Designing a minibinder against a Blastococcus phosphatase domain

The target is the phosphotyrosine protein phosphatase I domain-containing protein from Blastococcus.

Target sequence: MAADAQVLFICTGNQCRSPLAERLATAWGKALLGHRSGELRIASAGMAASDGVAMDADSAAVLRALGGDPGGFTSRALTGELADGADLVLTMTREQRRAVLQRAPRAMRRTFTLREAADLLLHADTDGIAALPPRDRVRELAGRLNAGRAQRPSGADDDIEDPIGRPVEVHRQVGDAIAEALRPLAELLFADVPRTVPAISGTKLRVRSTVASA

Starting binder sequence: MEELLKLIKEVINSDEDTLNEKMKALYKYIEENGKKYEGNEKIKDIVEYAKKIVKFFLKNGLGEDFTFKQIIQQIREVYEDLQEAIEELEEEQ

Backbone model:
């Protein structure tokens, strides 16, 4: 009932990339926040998805290898209402980011490709975010990423390849790319609230004390 | 296509005082000429996106949701995506 903030992952079919991101983030949230993981709703949708389709078997296998649980997952179509309701929207490609914003232009400040968000985080001022309740961290992070957006170089490769119909090794490579990009965001969003945040100079301080290094 | 790219670049090169004028010109052009770009799905998608973003700006203006820098970045990405799509189309021919 108190879980108000939502992170929404988007891909095309909602069978490979965005379900993997959703379930990996869910697993990390449970591991890092325990009982407070319910303050964040983590969901996914597809810009051209059918409703009710199970996760792709090869992507599900990769998710399991990464520590996530594909059980009970069913796909759903992206709607403007779903995008408007999310506090952070993370897409796998720039085309998908356009699709979100076509449906929900008001979401512009909080919609990024996953790689864009990870890159922006490298240069963002994250001071104080980990001290917030988890539900407030998402909104604050989205604002800080957005503040850096105009300074990001053009032409960055933001797209994560669609593995559907491809060999399992492609699914593994895609899953690893998603995990790599997602991990620093998750470490910040799911940081345990320490009694004291370390007083270390400089921006871009990562809160590490409770995050499993594996 | 040269005319569309020129109008987009004029938005990119605007400042806060001229942005509204340039956005209006771009929107009008897309409304009047957008059907000529429907022959390629990628280009059509980018043009439809541009139209939606420009229309939203014209209704709501600059503010906390739409800062000048954010709008220019989005329009710059439209320009880059169109150039990439054009290059891909030319390589197929």
């Amino acid at each position: 009932m108190a879980a108000d903030a939502q992170v929404l992952f988007i891909c095309t079919g909602n069978q490979c990339r965005s379900p993997l991101a959703e379930r990996l983030a869910t697993a990390w949230g449970k591991a890092l926040l325990g009982h407070r993981s319910g303050e964040l709703r983590i969901a996914s949708a597809g810009m051209a998805a059918s409703d009710g389709v199970a996760m792709d078997a090869d992507s599900a296998a990769v998710l399991r290898a990464l520590g996530g649980d594909p059980g009970g997952f069913t796909s759903r179509a992206l709607t403007g209402e779903l995008a408007d309701g999310a506090d952070l929207v993370l897409t796998m490609t720039r085309e998908q980011r356009r699709a979100v914003l076509q449906r929900a232009p008001r979401a512009m400040r909080r919609t990024f490709t996953l790689r864009e968000a990870a890159d922006l985080l490298l240069h963002a001022d994250t001071d104080g975010i980990a001290a917030l309740p988890p539900r407030d961290r998402v909104r604050e992070l989205a604002g800080r990423l957005n503040a850096g957006r105009a300074q990001r170089p053009s032409g960055a490769d933001d797209d994560i390849e669609d593995p559907i119909g491809r060999p399992v090794e492609v699914h593994r490579q895609v899953g690893d790319a998603i995990a790599e990009a997602l991990r620093p965001l998750a470490e910040l969003l799911f940081a345990d609230v320490p009694r004291t945040v370390p007083a270390i100079s400089g921006t871009k301080l990562r809160v590490r004390s409770t995050v499993a290094s594996a | 296509m040269e005319e569309l790219l020129k109008l987009i670049k004029e938005v990119i090169n605007s400042d806060e005082d001229t942005l509204n004028e340039k956005m209006k010109a771009l929107y009008k052009y897309i409304e009047e000429n957008g059907k000529k770009y429907e022959g390629n799905e990628k280009i059509k998608d980018i043009v439809e996106y541009a139209k939606k973003i420009v229309k939203f700006f014209l209704k709501n203006g600059l503010g906390e949701d739409f800062t000048f820098k954010q709008i220019i970045q989005q329009i710059r990405e439209v320009y880059e995506d169109l150039q990439e799509a054009i290059e891909e189309l030319e390589e197929e021919q």

All structures and outcomes here are computed predictions, untested by experiment.

1. The first candidate carries Ile46Leu in binder helix 3, where isoleucine grazes the target's Arg98. Which is predicted to bind more tightly, this candidate or the starting design? The starting design. The candidate cannot be placed reliably on the target. Leucine has the same volume but branches differently, so shape may matter here.

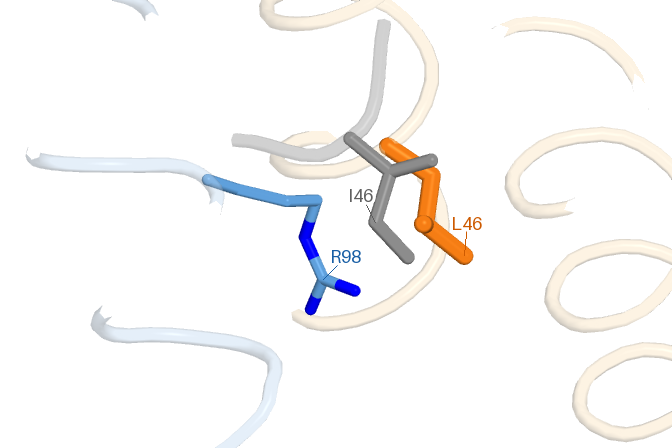
Ile46Leu beside target Arg98, with the old side chain gray, the new one orange and the target's residues blue. These views use one predicted model apiece and draw its polar contacts as dashes; only those that persist from model to model count as bonds in the text.

2. Glu48Ser shortens a helix 3 residue that brushes target Gln102. Is it true that this costs predicted binding? No, binding stays about the same, and the starting design is kept. Serine brushes Gln102 too, suggesting that glutamate adds little, although binder Glu64 loses its backbone hydrogen bond to target Arg109.

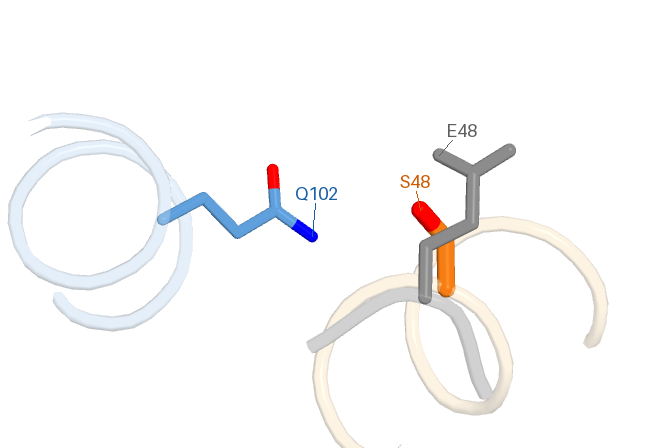
Glu48Ser beside target Gln102.

3. Asp81Gln replaces a helix 4 aspartate that forms salt bridges with target Arg94 and Arg98. Does the modelled complex tighten or loosen? It loosens greatly, and no dependable arrangement emerges. Glutamine can form hydrogen bonds, but probably cannot replace a negative charge between two arginines.

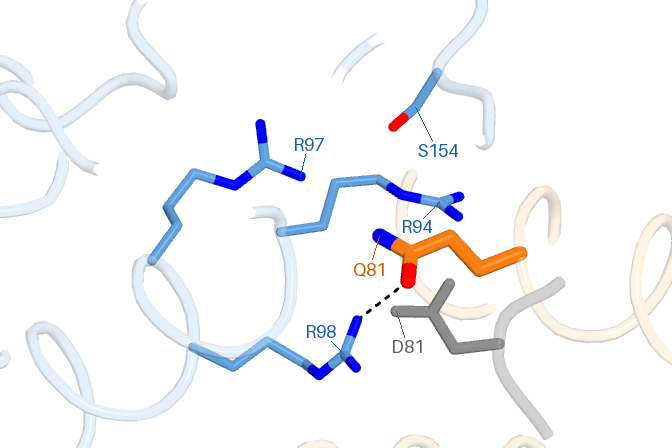
Asp81Gln with target Arg94, Arg97, Arg98 and Ser154.

4. Asp45Tyr removes a helix 3 acid that pairs with target Arg98 but lies near the like-charged target Glu95. Is the predicted effect beneficial, detrimental or neutral? Detrimental. The binder's position becomes uncertain, and the lost attraction may outweigh any relief from repulsion.

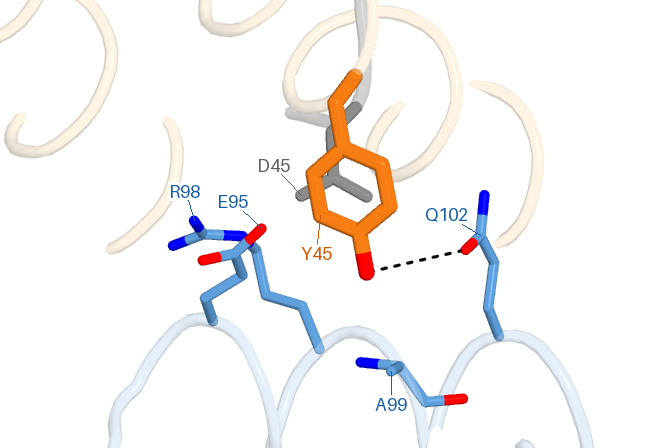
Asp45Tyr with target Glu95, Arg98, Ala99 and Gln102.

5. Asp45Gln+Arg76Tyr changes that same partner of target Arg98, along with a helix 4 arginine lacking steady target contact. Which should bind more tightly, this candidate or the starting design? The starting design, by a wide predicted margin. The candidate finds no convincing fit. Losing the acid may again hurt, but the two effects cannot be separated.

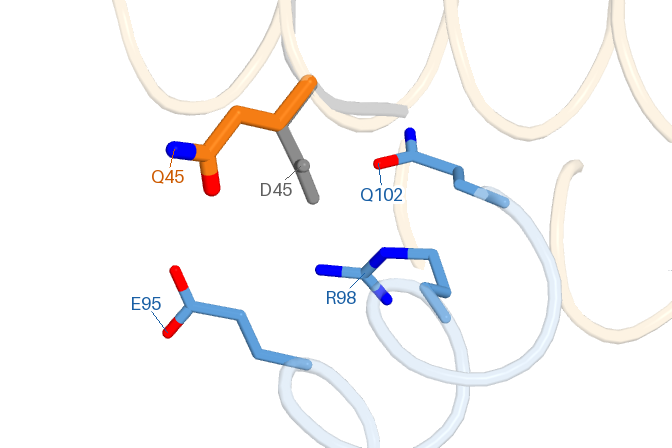
Asp45Gln laid onto the earlier design's pose, near target Glu95, Arg98 and Gln102.

6. Ile53Leu alters a helix 3 residue resting against target Met108. Would so conservative a substitution cost binding? Yes, predicted binding falls, and the new contacts are uncertain. This hydrophobic contact may depend on isoleucine's particular shape.

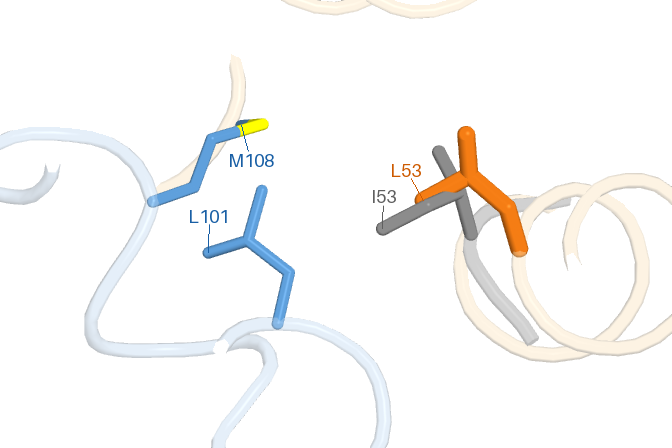
Ile53Leu beside target Leu101 and Met108.

7. Ile53Pro puts proline at the same contact with target Met108. Is the modelled complex tighter or looser? Far looser, with no settled placement. Proline lacks the backbone hydrogen that helical bonding requires, so it probably disturbs helix 3 as well as the packing.

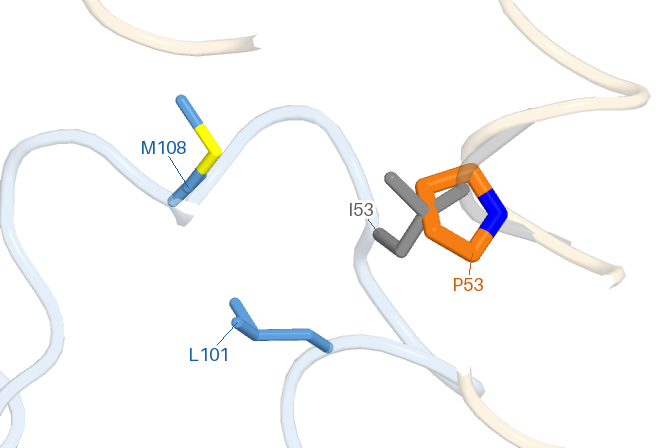
Ile53Pro beside target Leu101 and Met108.

8. Glu48Leu+Ile53Val changes the binder's light contact with target Gln102 and its packing against target Met108. Does the pair help, harm or make no difference? It harms predicted binding, leaving the interface unresolved. Valine may be too short to pack well, though either substitution could be responsible.

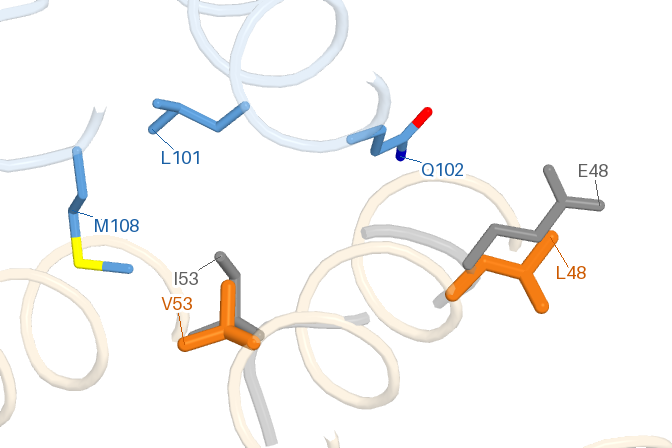
Glu48Leu+Ile53Val with target Leu101, Gln102 and Met108.

9. Asp65Ser alters a binder loop residue that only skims target Arg109. Which does the prediction favor, this candidate or the starting design? The starting design, by far. The candidate has no trustworthy binding arrangement. So faint a contact hardly explains the loss; perhaps aspartate supports the loop's shape or attracts nearby arginines.

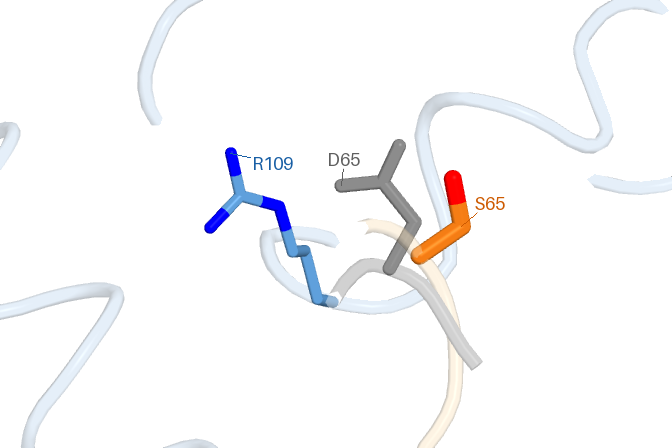
Asp65Ser beside target Arg109.

10. Gln73Tyr replaces a helix 4 glutamine lying against target Arg149 and Ala150. Is it true that this sacrifices binding? No, predicted binding improves, and this becomes the best design so far. Tyrosine stays against Arg149 and hydrogen-bonds to target Arg97 and Glu116, probably helped by a ring that packs while extending its hydroxyl. Binder Arg76 also meets target Ser154, and binder Glu77 no longer sits near the like-charged Glu116.

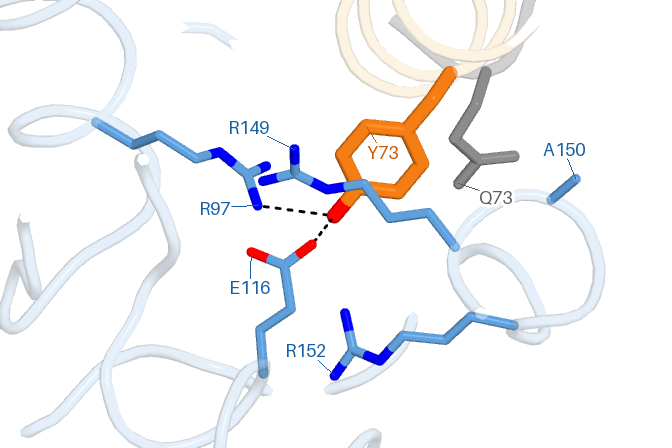
Gln73Tyr with target Arg97, Glu116, Arg149, Ala150 and Arg152.

11. With Tyr73 retained, Lys52Gly+Asp65Tyr changes a helix 3 lysine touching target Gln102 and the loop aspartate, now grazing target Arg106, Met108 and Arg109. Does the modelled complex tighten or loosen? It loosens. The new tyrosine leans on Arg106, but glycine makes no lasting contact. Lost packing, a more flexible helix or the missing loop charge could each contribute.

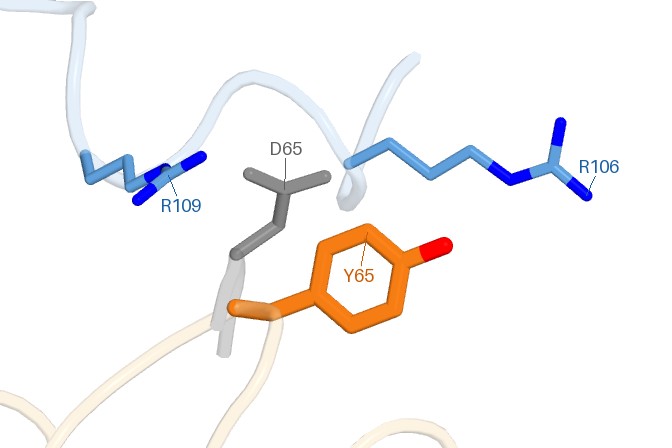
Asp65Tyr beside target Arg106 and Arg109.

12. Lys52Glu+Lys69Arg reverses the charge beside target Gln102 and replaces a helix 4 lysine that brushes target Ala150. Is the predicted effect beneficial, detrimental or neutral? Strongly detrimental. With no reliable placement for the binder, contacts cannot tell us which substitution matters.

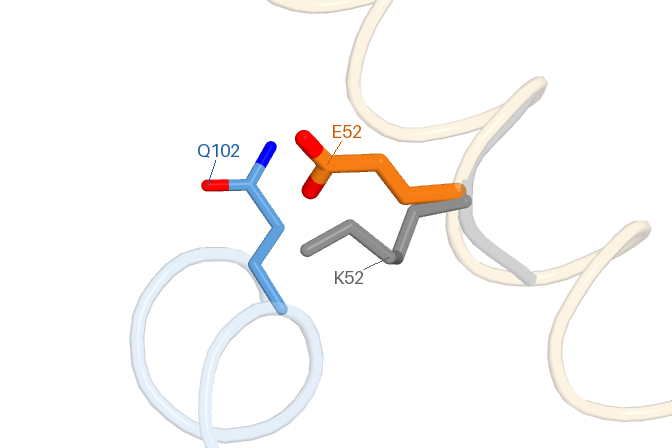
Lys52Glu laid onto the earlier design's pose, beside target Gln102.

13. Gln74Glu adds charge where helix 4 meets target Leu101 and Met108. Which is predicted to bind more tightly, this candidate or the best design so far? The candidate, by a large margin, so Glu74 is carried forward with Tyr73. Glutamate keeps the Met108 contact and forms salt bridges with target Arg97 and Arg149. These apparently outweigh several losses, including binder Tyr73's bond to target Glu116 and binder Glu77's bridge to Arg97.

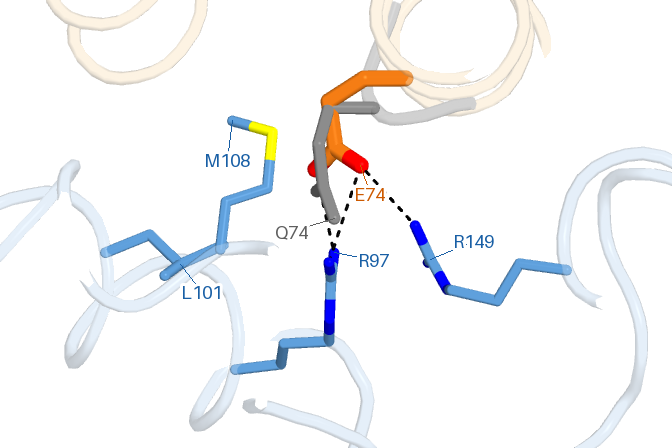
Gln74Glu with target Arg97, Leu101, Met108 and Arg149.

14. Lys69His changes only the helix 4 lysine that skims target Ala150. Does this cost predicted binding? Yes, a great deal. Histidine makes no consistent target contact, but losing such a slight touch does not explain the size of the drop.

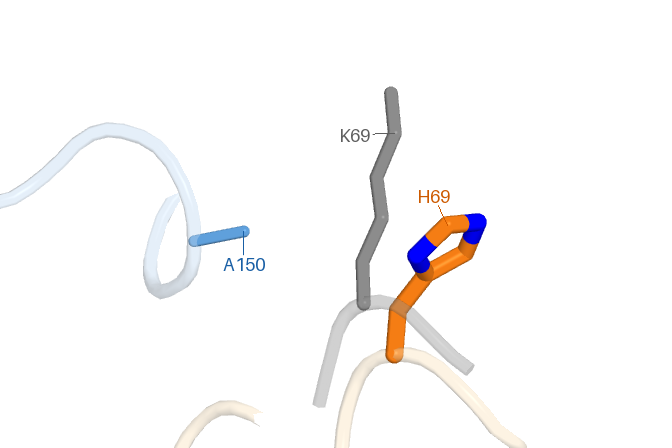
Lys69His beside target Ala150.

15. Ile46Asp places an acid where helix 3 grazes target Arg98. Does it tighten or loosen the computed complex? It loosens it sharply, even though aspartate forms a salt bridge with Arg98. Binder Lys42 now lies near that arginine too, possibly offsetting the attraction. Since leucine also fares poorly here, isoleucine's shape may matter more than an added charge pair.

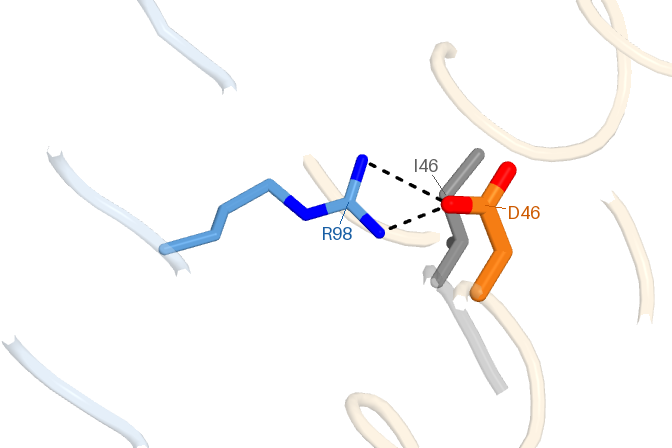
Ile46Asp beside target Arg98.

16. Lys51Ala+Glu77Leu replaces a helix 3 lysine without steady target contact and a helix 4 glutamate. On the target, that glutamate bridges to Arg94, touches Ser154 and hydrogen-bonds to the Gly155 backbone. Is the pair beneficial, detrimental or neutral? Beneficial in the prediction, and both substitutions are kept. Alanine makes no steady contact, and leucine only brushes target Arg94 and Arg97. Elsewhere, binder Ile46, Phe57 and the Asp65 backbone engage target Arg98, Met108 and Arg109 respectively, while binder Glu74 loses its bridge to target Arg149. The binder may sit better overall, but neither substitution can be credited alone.

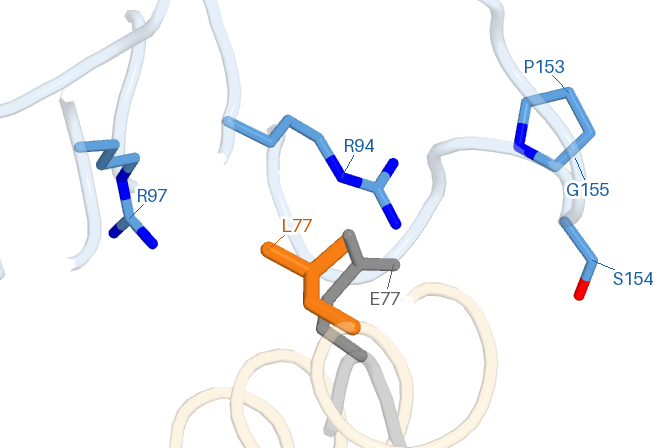
Glu77Leu with target Arg94, Arg97, Pro153, Ser154 and Gly155.

17. Lys69Trp+Asp81Gln changes the binder's light touch on target Ala150 and its salt bridges to target Arg94 and Arg98. Which is expected to bind more tightly, this candidate or the best design so far? The best design so far, by a wide margin. Tryptophan rests against target Asn146, and glutamine manages only a hydrogen bond to Arg98, although binder Glu84 now pairs with Arg94. Asp81Gln is very damaging alone, so the lost charge is a likely cause.

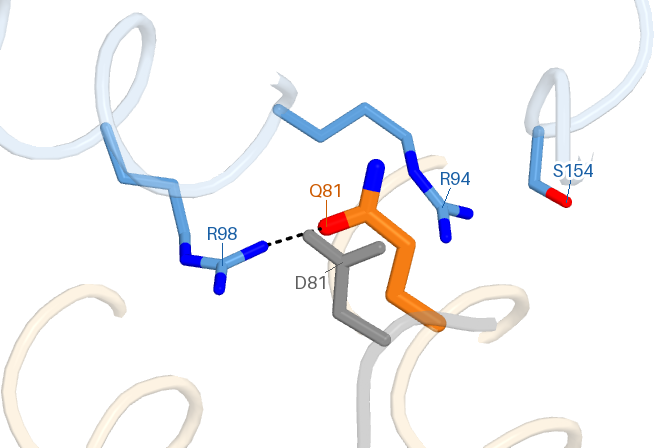
Asp81Gln with target Arg94, Arg98 and Ser154.

The best design overall is candidate 16, which carries Lys51Ala+Gln73Tyr+Gln74Glu+Glu77Leu and is predicted to bind far better than the starting design.

Final binder sequence: MEELLKLIKEVINSDEDTLNEKMKALYKYIEENGKKYEGNEKIKDIVEYAAKIVKFFLKNGLGEDFTFKQIIYEIRLVYEDLQEAIEELEEEQ

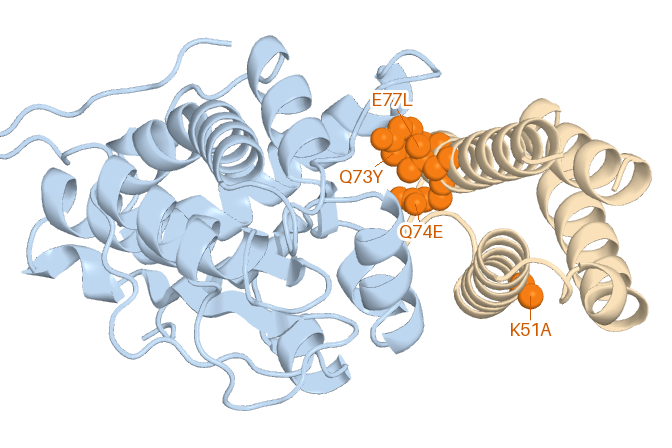
The final complex, with the target pale blue, the binder pale orange and side chains that differ from the start as orange spheres.

What, then, does this target want? The predictions favor well-placed acids on binder helix 4: Glu74 for target Arg97, Glu80 for target Arg94, and Asp81 for target Arg94 and Arg98. They also favor tyrosine at binder position 73, which finally lies against target Arg149 and Ala150 and hydrogen-bonds to target Glu116 and Arg152.

Helix 3 and the following loop supply hydrophobic packing. Binder Ile46 and Tyr49 meet target Arg98, with Tyr49 also covering target Leu101 and Gln102. Binder Phe56 meets target Pro105 and Arg106, while binder Ile53, Phe57 and Phe66 gather around target Met108.

The predictions discourage reshaping either isoleucine, putting proline at position 53 or neutralizing Asp81. They also favor keeping the binder's Asp45, Asp65 and Lys69, and less certainly Lys52, despite their modest contacts. Salt bridges alone are an unreliable guide: predicted binding falls when binder Asp46 adds one, and rises when Lys51Ala+Glu77Leu gives some up.